Biochemist: What is the starting design, and how does it sit?

The target, a phosphomevalonate dehydratase small subunit-like domain-containing protein from Nitrososphaerota: MIINNCKKIVGGSGEGPALVTAQPINFLSMVDAKTGKITDPMHELYKKSLKGVVLVFPYAIGSSVGAYSIYSTREYGVAPSAVVCYKTDITTASGCAIADIPVVDLPKGAPPIKQGSIAKVEADAGRITVKV

The starting minibinder, 87 residues: GLKAQKAKVKKQMEVVKKHLEKLFKELIKLDEMLEAAKGGGNKKEIMAQKKKVQAKAAGYMKQMLALLLEHAAIKEAEEKVAAANNN

Structural biologist: All structures and binding effects here are computed, with nothing measured. The binder's first helix lays L20, F24, L27 and I28 against a helical target surface that includes Y68, Y71 and I98, with charged residues around them. Its second helix touches target S64, I90 and A93. Each trial alters the best design so far, the parent.

Biochemist: What happens with K17S, F24M and D31F together?

Structural biologist: K17 touches target I98 and pairs with D100, F24 contacts target A67, Y68, Y71 and I98, and D31 hydrogen-bonds to target Y68. Predicted affinity falls sharply. No reliable pose emerges, and the blame cannot be divided among the swaps.

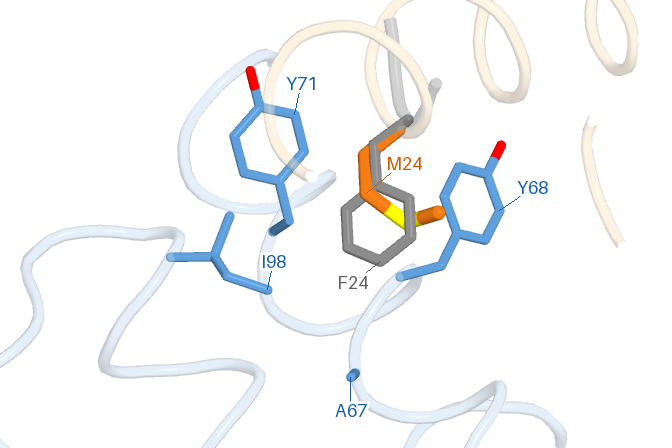
F24M overlaid on the parent's pose, old side chain gray and new orange, with target A67, Y68, Y71 and I98 blue. Only one of the repeated predictions is pictured each time, with dashes for its possible hydrogen bonds; the text follows the consensus of the predictions, so the two can differ.

Biochemist: And F24I alone?

Structural biologist: Replacing the ring that lies against target Y68 and Y71 is predicted to weaken binding greatly. The placement is uncertain, but a shorter, branched side chain probably cannot cover those tyrosines as well.

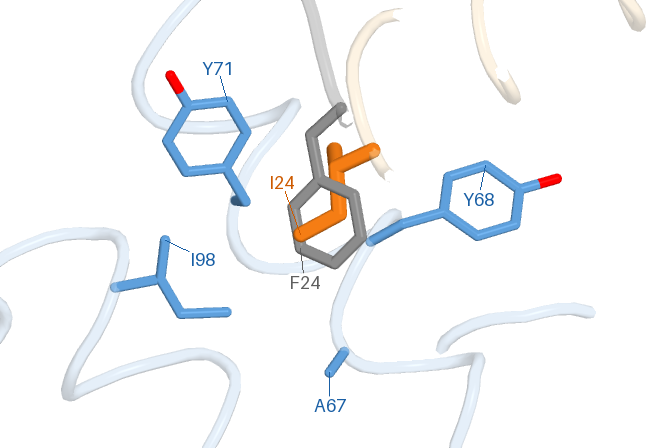
F24I beside target A67, Y68, Y71 and I98.

Biochemist: What about D31G?

Structural biologist: D31 hydrogen-bonds to target Y68. The variant underperforms in silico, with no dependable pose. Glycine lacks a side chain for that bond and may also loosen the helix.

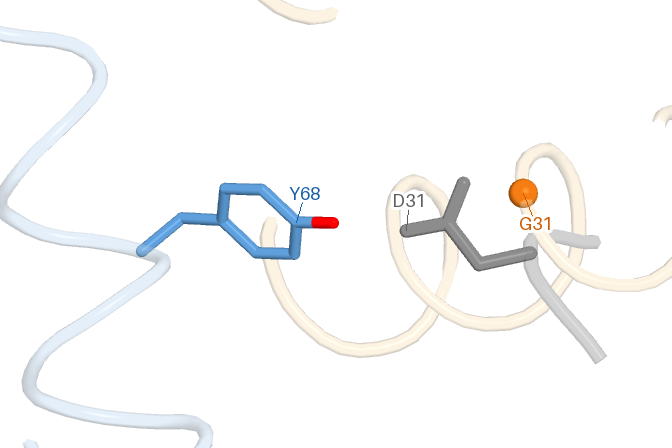
D31G beside target Y68.

Biochemist: How does K25R fare?

Structural biologist: K25 rests on target Y71. Predicted affinity rises, making this the parent. Arginine keeps that contact, hydrogen-bonds to Y71 and forms a salt bridge with target E75, which plausibly outweighs the nearby positive charge of target R74. Binder M61 also shifts from target S64 to A67.

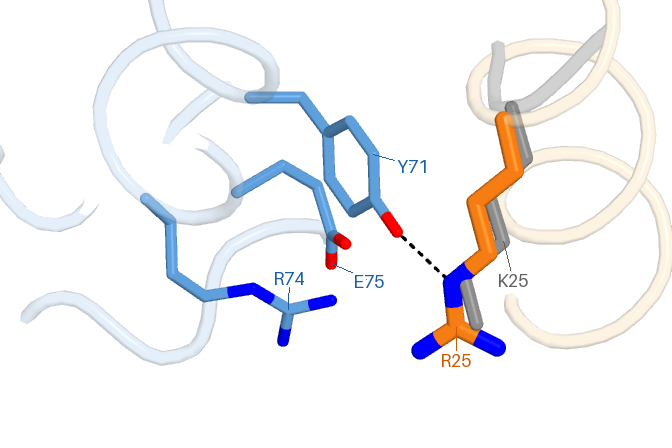
K25R with target Y71, R74 and E75.

Biochemist: And L20F with I28N?

Structural biologist: L20 touches target I98, while I28 nestles among target Y68, Y71, S72, E75 and Y76. The modelled interaction gets much weaker, and its geometry is unclear. Asparagine may be too polar there, or phenylalanine too bulky.

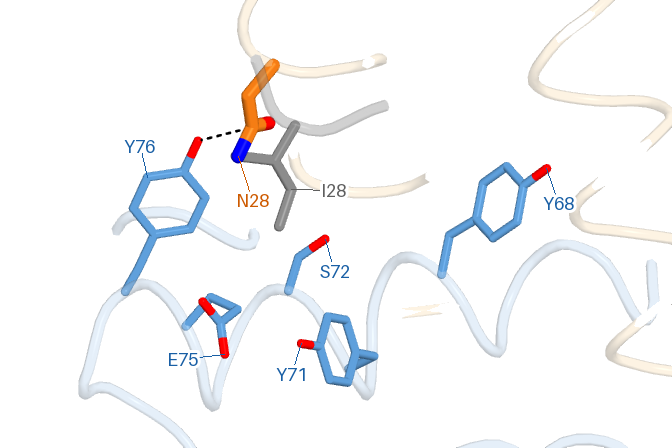
I28N with target Y68, Y71, S72, E75 and Y76.

Biochemist: What do F24L, I28L and D31P do?

Structural biologist: All three original residues meet target Y68, and F24 and I28 also share Y71. This is a far poorer predicted binder, without a trustworthy pose. Proline could disrupt the helix, though either leucine might also fit badly.

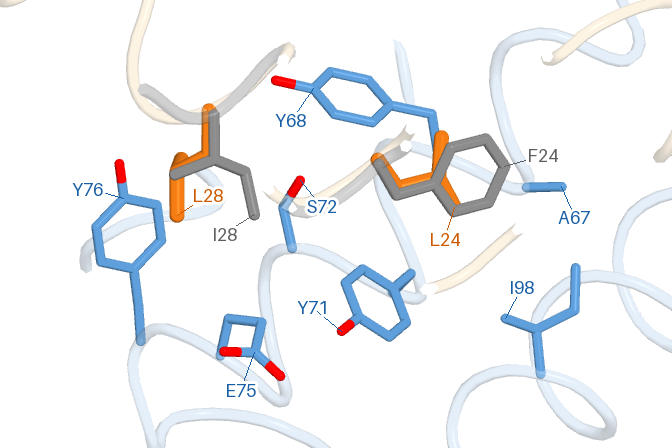
F24L and I28L overlaid on the parent's pose, near target Y68, Y71 and I98.

Biochemist: How about K17Y plus E32Y?

Structural biologist: K17 reaches target I98 and D100, and E32 hydrogen-bonds to target Y76. Predicted affinity falls steeply. The new contacts are uncertain, but tyrosine cannot replace lysine's salt bridge, which may contribute.

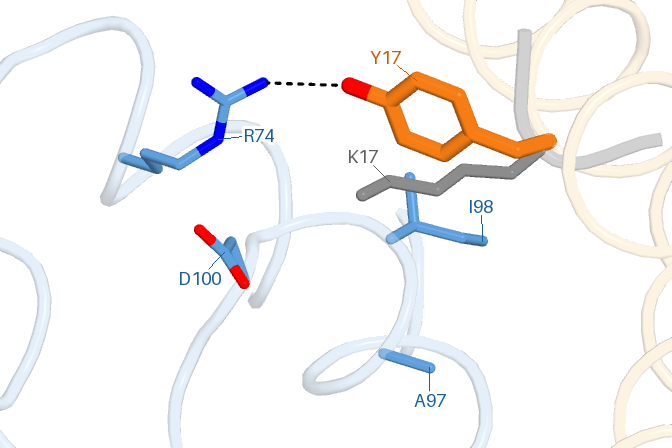
K17Y with target R74, A97, I98 and D100.

Biochemist: And L27K?

Structural biologist: L27 leans on target Y68. The swap is predicted to weaken binding severely, leaving no clear pose. A charge is probably costly where leucine covered an aromatic ring.

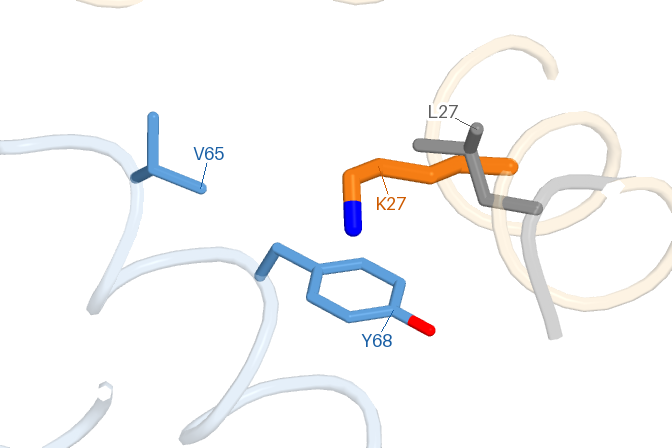
L27K beside target V65 and Y68.

Biochemist: What does I28Q do?

Structural biologist: I28 sits amid target Y68, Y71, S72, E75 and Y76. The variant underperforms badly in silico. Glutamine makes a backbone hydrogen bond with Y68 but loses isoleucine's packing, the likely cost. Binder R25 stops packing against target Y71, and binder E32 loses its bond to target Y76. New target contacts from binder Q54 and M61 apparently cannot compensate.

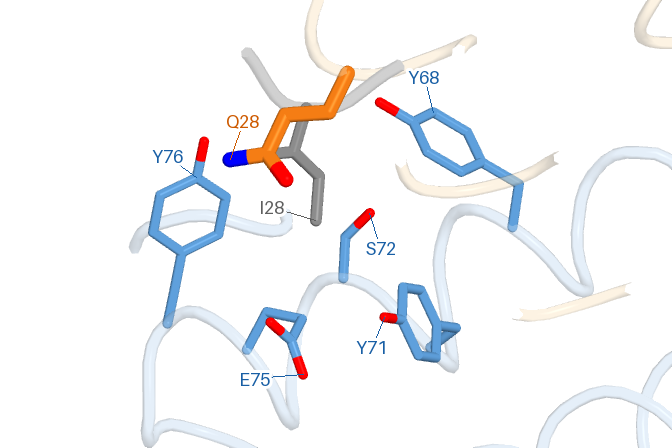
I28Q with target Y68, Y71, S72, E75 and Y76.

Biochemist: What if L27K comes with E70Q?

Structural biologist: L27 contacts target Y68, whereas E70 has no consistent target partner. The modelled interaction gets far weaker, with no settled arrangement. Lysine probably explains it, given its effect alone.

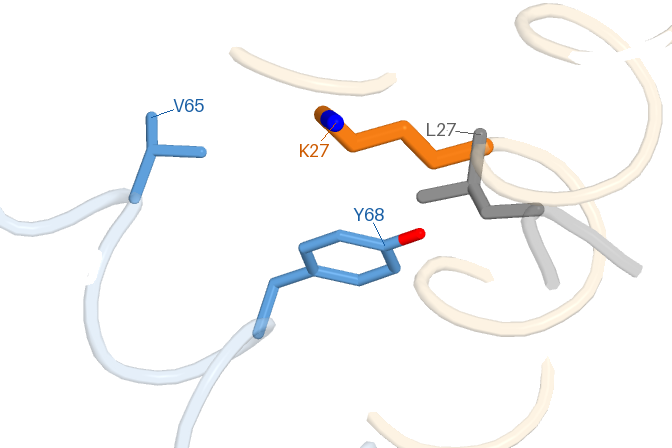
L27K with target V65 and Y68.

Biochemist: How do E21Q, F24W and R25L fare?

Structural biologist: E21 touches target Y71 and pairs with R74, but lies near the target's negative D100. F24 spans target A67, Y68, Y71 and I98, and R25 bonds to target Y71 and E75. The combination is predicted to strengthen binding and becomes the parent.

Q21 hydrogen-bonds to the backbone of target I98 and makes a backbone hydrogen bond with Y71. W24 keeps phenylalanine's partners, and L25 rests against target E75. Binder K17 gains a bond to the backbone of target A97, binder E32 and M64 pack against target Y76 and I98 respectively, and binder L68 leaves target A93. Relieving repulsion near D100 may help, but no swap is isolated.

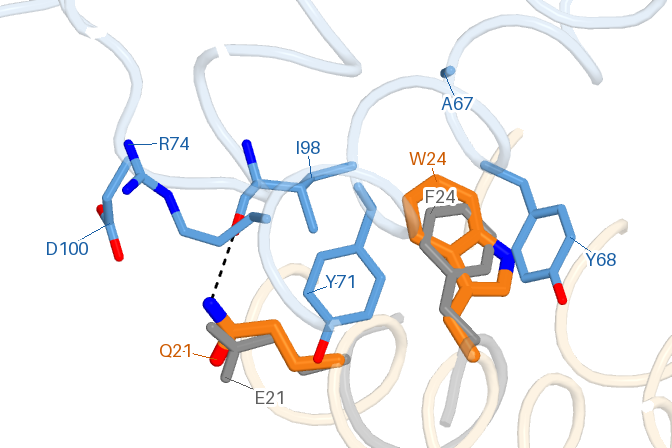
F24W and E21Q with target Y68, Y71, R74, I98 and D100.

Biochemist: And W24R?

Structural biologist: W24 covers target A67, Y68, Y71 and I98. Predicted affinity falls a long way. No convincing pose remains, presumably because this largely nonpolar patch offers little to a buried charge.

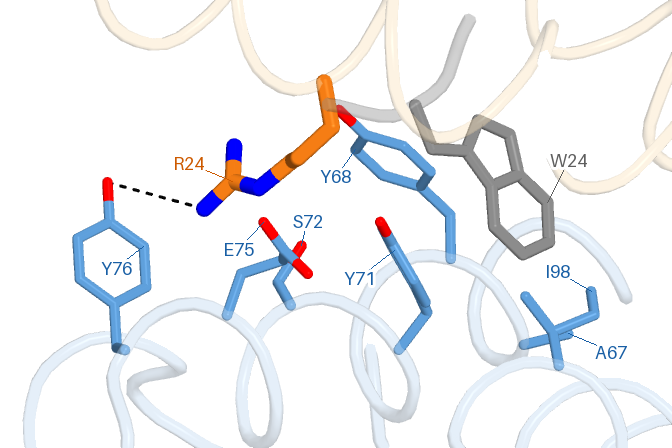
W24R near target A67, Y68, Y71 and I98.

Biochemist: What about M64I with K75W?

Structural biologist: On the second helix, M64 touches target I98 and K75 hydrogen-bonds to the backbone of target K8. This is a poorer predicted binder. I64 still meets I98, while W75 lies against target K7. The lost hydrogen bond could matter, as could isoleucine's lower preference for helices.

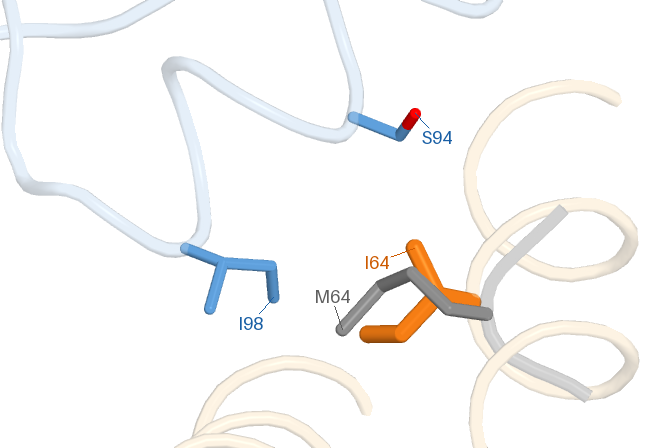
M64I beside target S94 and I98.

Biochemist: How does Q21F do?

Structural biologist: Q21 contacts target Y71 and bonds to the backbone of target I98. The modelled interaction gets much weaker, and the binder cannot be placed reliably. Phenylalanine's ring cannot supply that bond and may crowd the site.

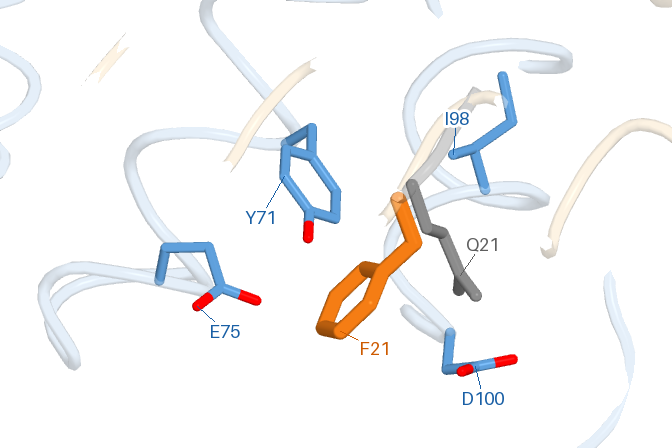
Q21F overlaid on the parent's pose, with target Y71, E75, I98 and D100.

Biochemist: And K17I, W24I and E32M?

Structural biologist: K17 engages target A97, I98 and D100, W24 the patch around target Y68 and Y71, and E32 target Y76. The variant underperforms heavily in silico, with its contacts unresolved. That fits the earlier F24I result, although lost polar bonds may contribute.

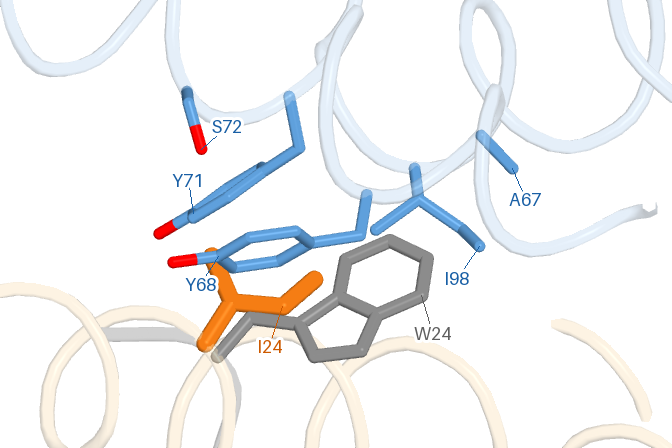
W24I overlaid on the parent's pose, near target A67, Y68, Y71 and I98.

Biochemist: What comes of W24F with L65Q?

Structural biologist: W24 lies on target A67, Y68, Y71 and I98, and L65 on target I90. Predicted affinity rises, and this becomes the parent. Both positions keep their partners. Binder K17 now packs against target A97 and binder L68 regains target A93, while binder M64 loses target I98. The smaller ring might let the helices settle differently, but the contacts do not reveal which swap helps.

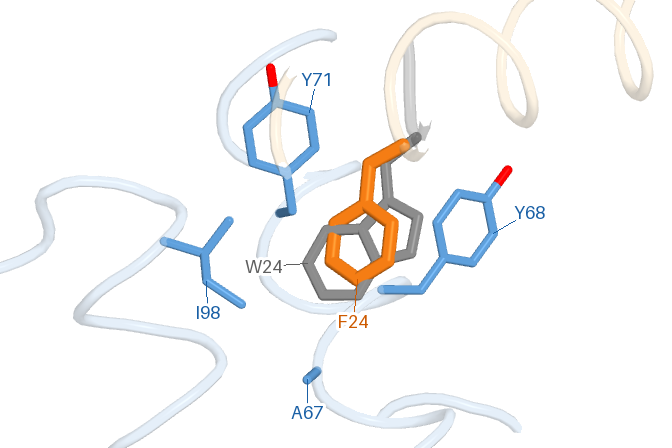
W24F with target A67, Y68, Y71 and I98.

Biochemist: How about Q21K, E32I and Q65I?

Structural biologist: Q21 bonds to the backbone of target I98, E32 bonds to target Y76, and Q65 touches target I90. Together the swaps are predicted to weaken binding. K21 contacts target Y71 and I98 and pairs with D100, I32 only grazes Y76, and I65 keeps I90. Binder F24 loses target A67. The new salt bridge may not repay the missing hydrogen bonds.

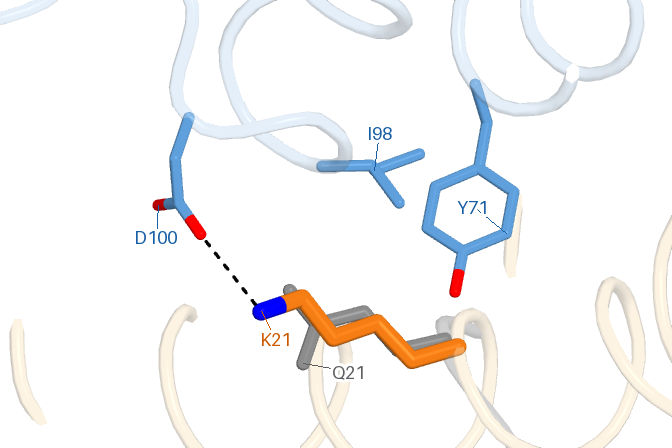
Q21K with target Y71, I98 and D100.

Biochemist: And K17I with E35S?

Structural biologist: K17 contacts target A97 and I98 and pairs with D100, while E35 pairs with target K34. This is a much poorer predicted binder, with no credible pose. Neither replacement can form a salt bridge, so both ends of the helix's contact strip may lose their hold.

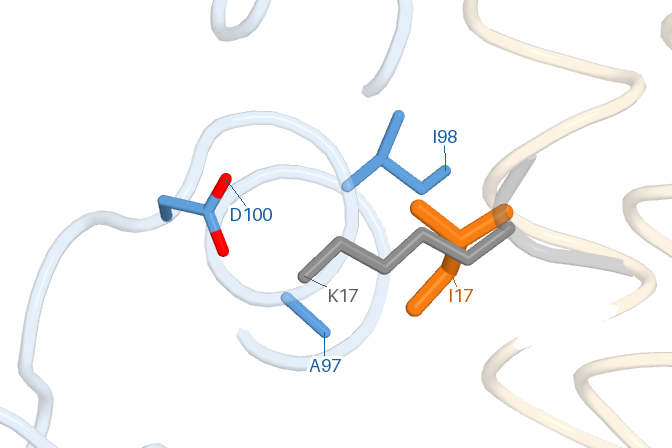
K17I overlaid on the parent's pose, with target A97, I98 and D100.

Biochemist: Which design comes out best overall?

Structural biologist: The parent produced by W24F and L65Q. It differs from the start by E21Q, K25L and L65Q, and is a far better predicted binder, with a confidently modelled interface.

Its sequence: GLKAQKAKVKKQMEVVKKHLQKLFLELIKLDEMLEAAKGGGNKKEIMAQKKKVQAKAAGYMKQMQALLLEHAAIKEAEEKVAAANNN

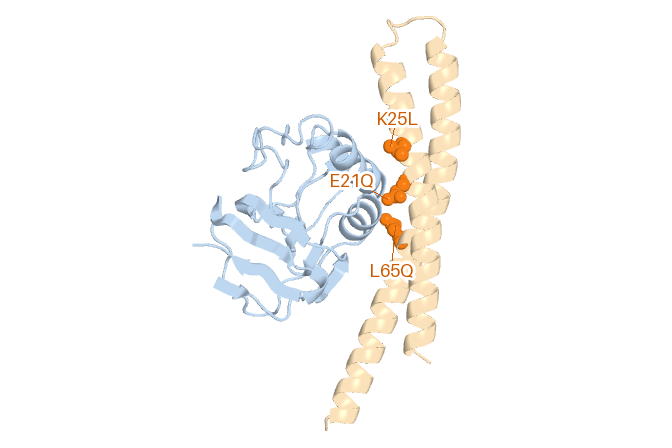
The final complex, target pale blue and binder pale orange, with side chains that differ from the start as orange spheres.

Biochemist: So what does this target want from a binder?

Structural biologist: The predictions favor a helix with a nonpolar center: an aromatic ring at binder position 24, leucine at 27 and isoleucine at 28, together covering target Y68, Y71 and I98. Around it they favor polar partners: binder K17 for target D100, Q21 for the backbone of target I98, D31 for target Y68, E32 for target Y76 and E35 for target K34. Support for positions 17, 32 and 35 comes only from combined swaps, while binder positions 25 and 65 appear to accept varied chemistry.

The predictions disfavor charged or polar side chains in the center, aliphatic replacements at 24, phenylalanine at 21, and glycine or probably proline at 31.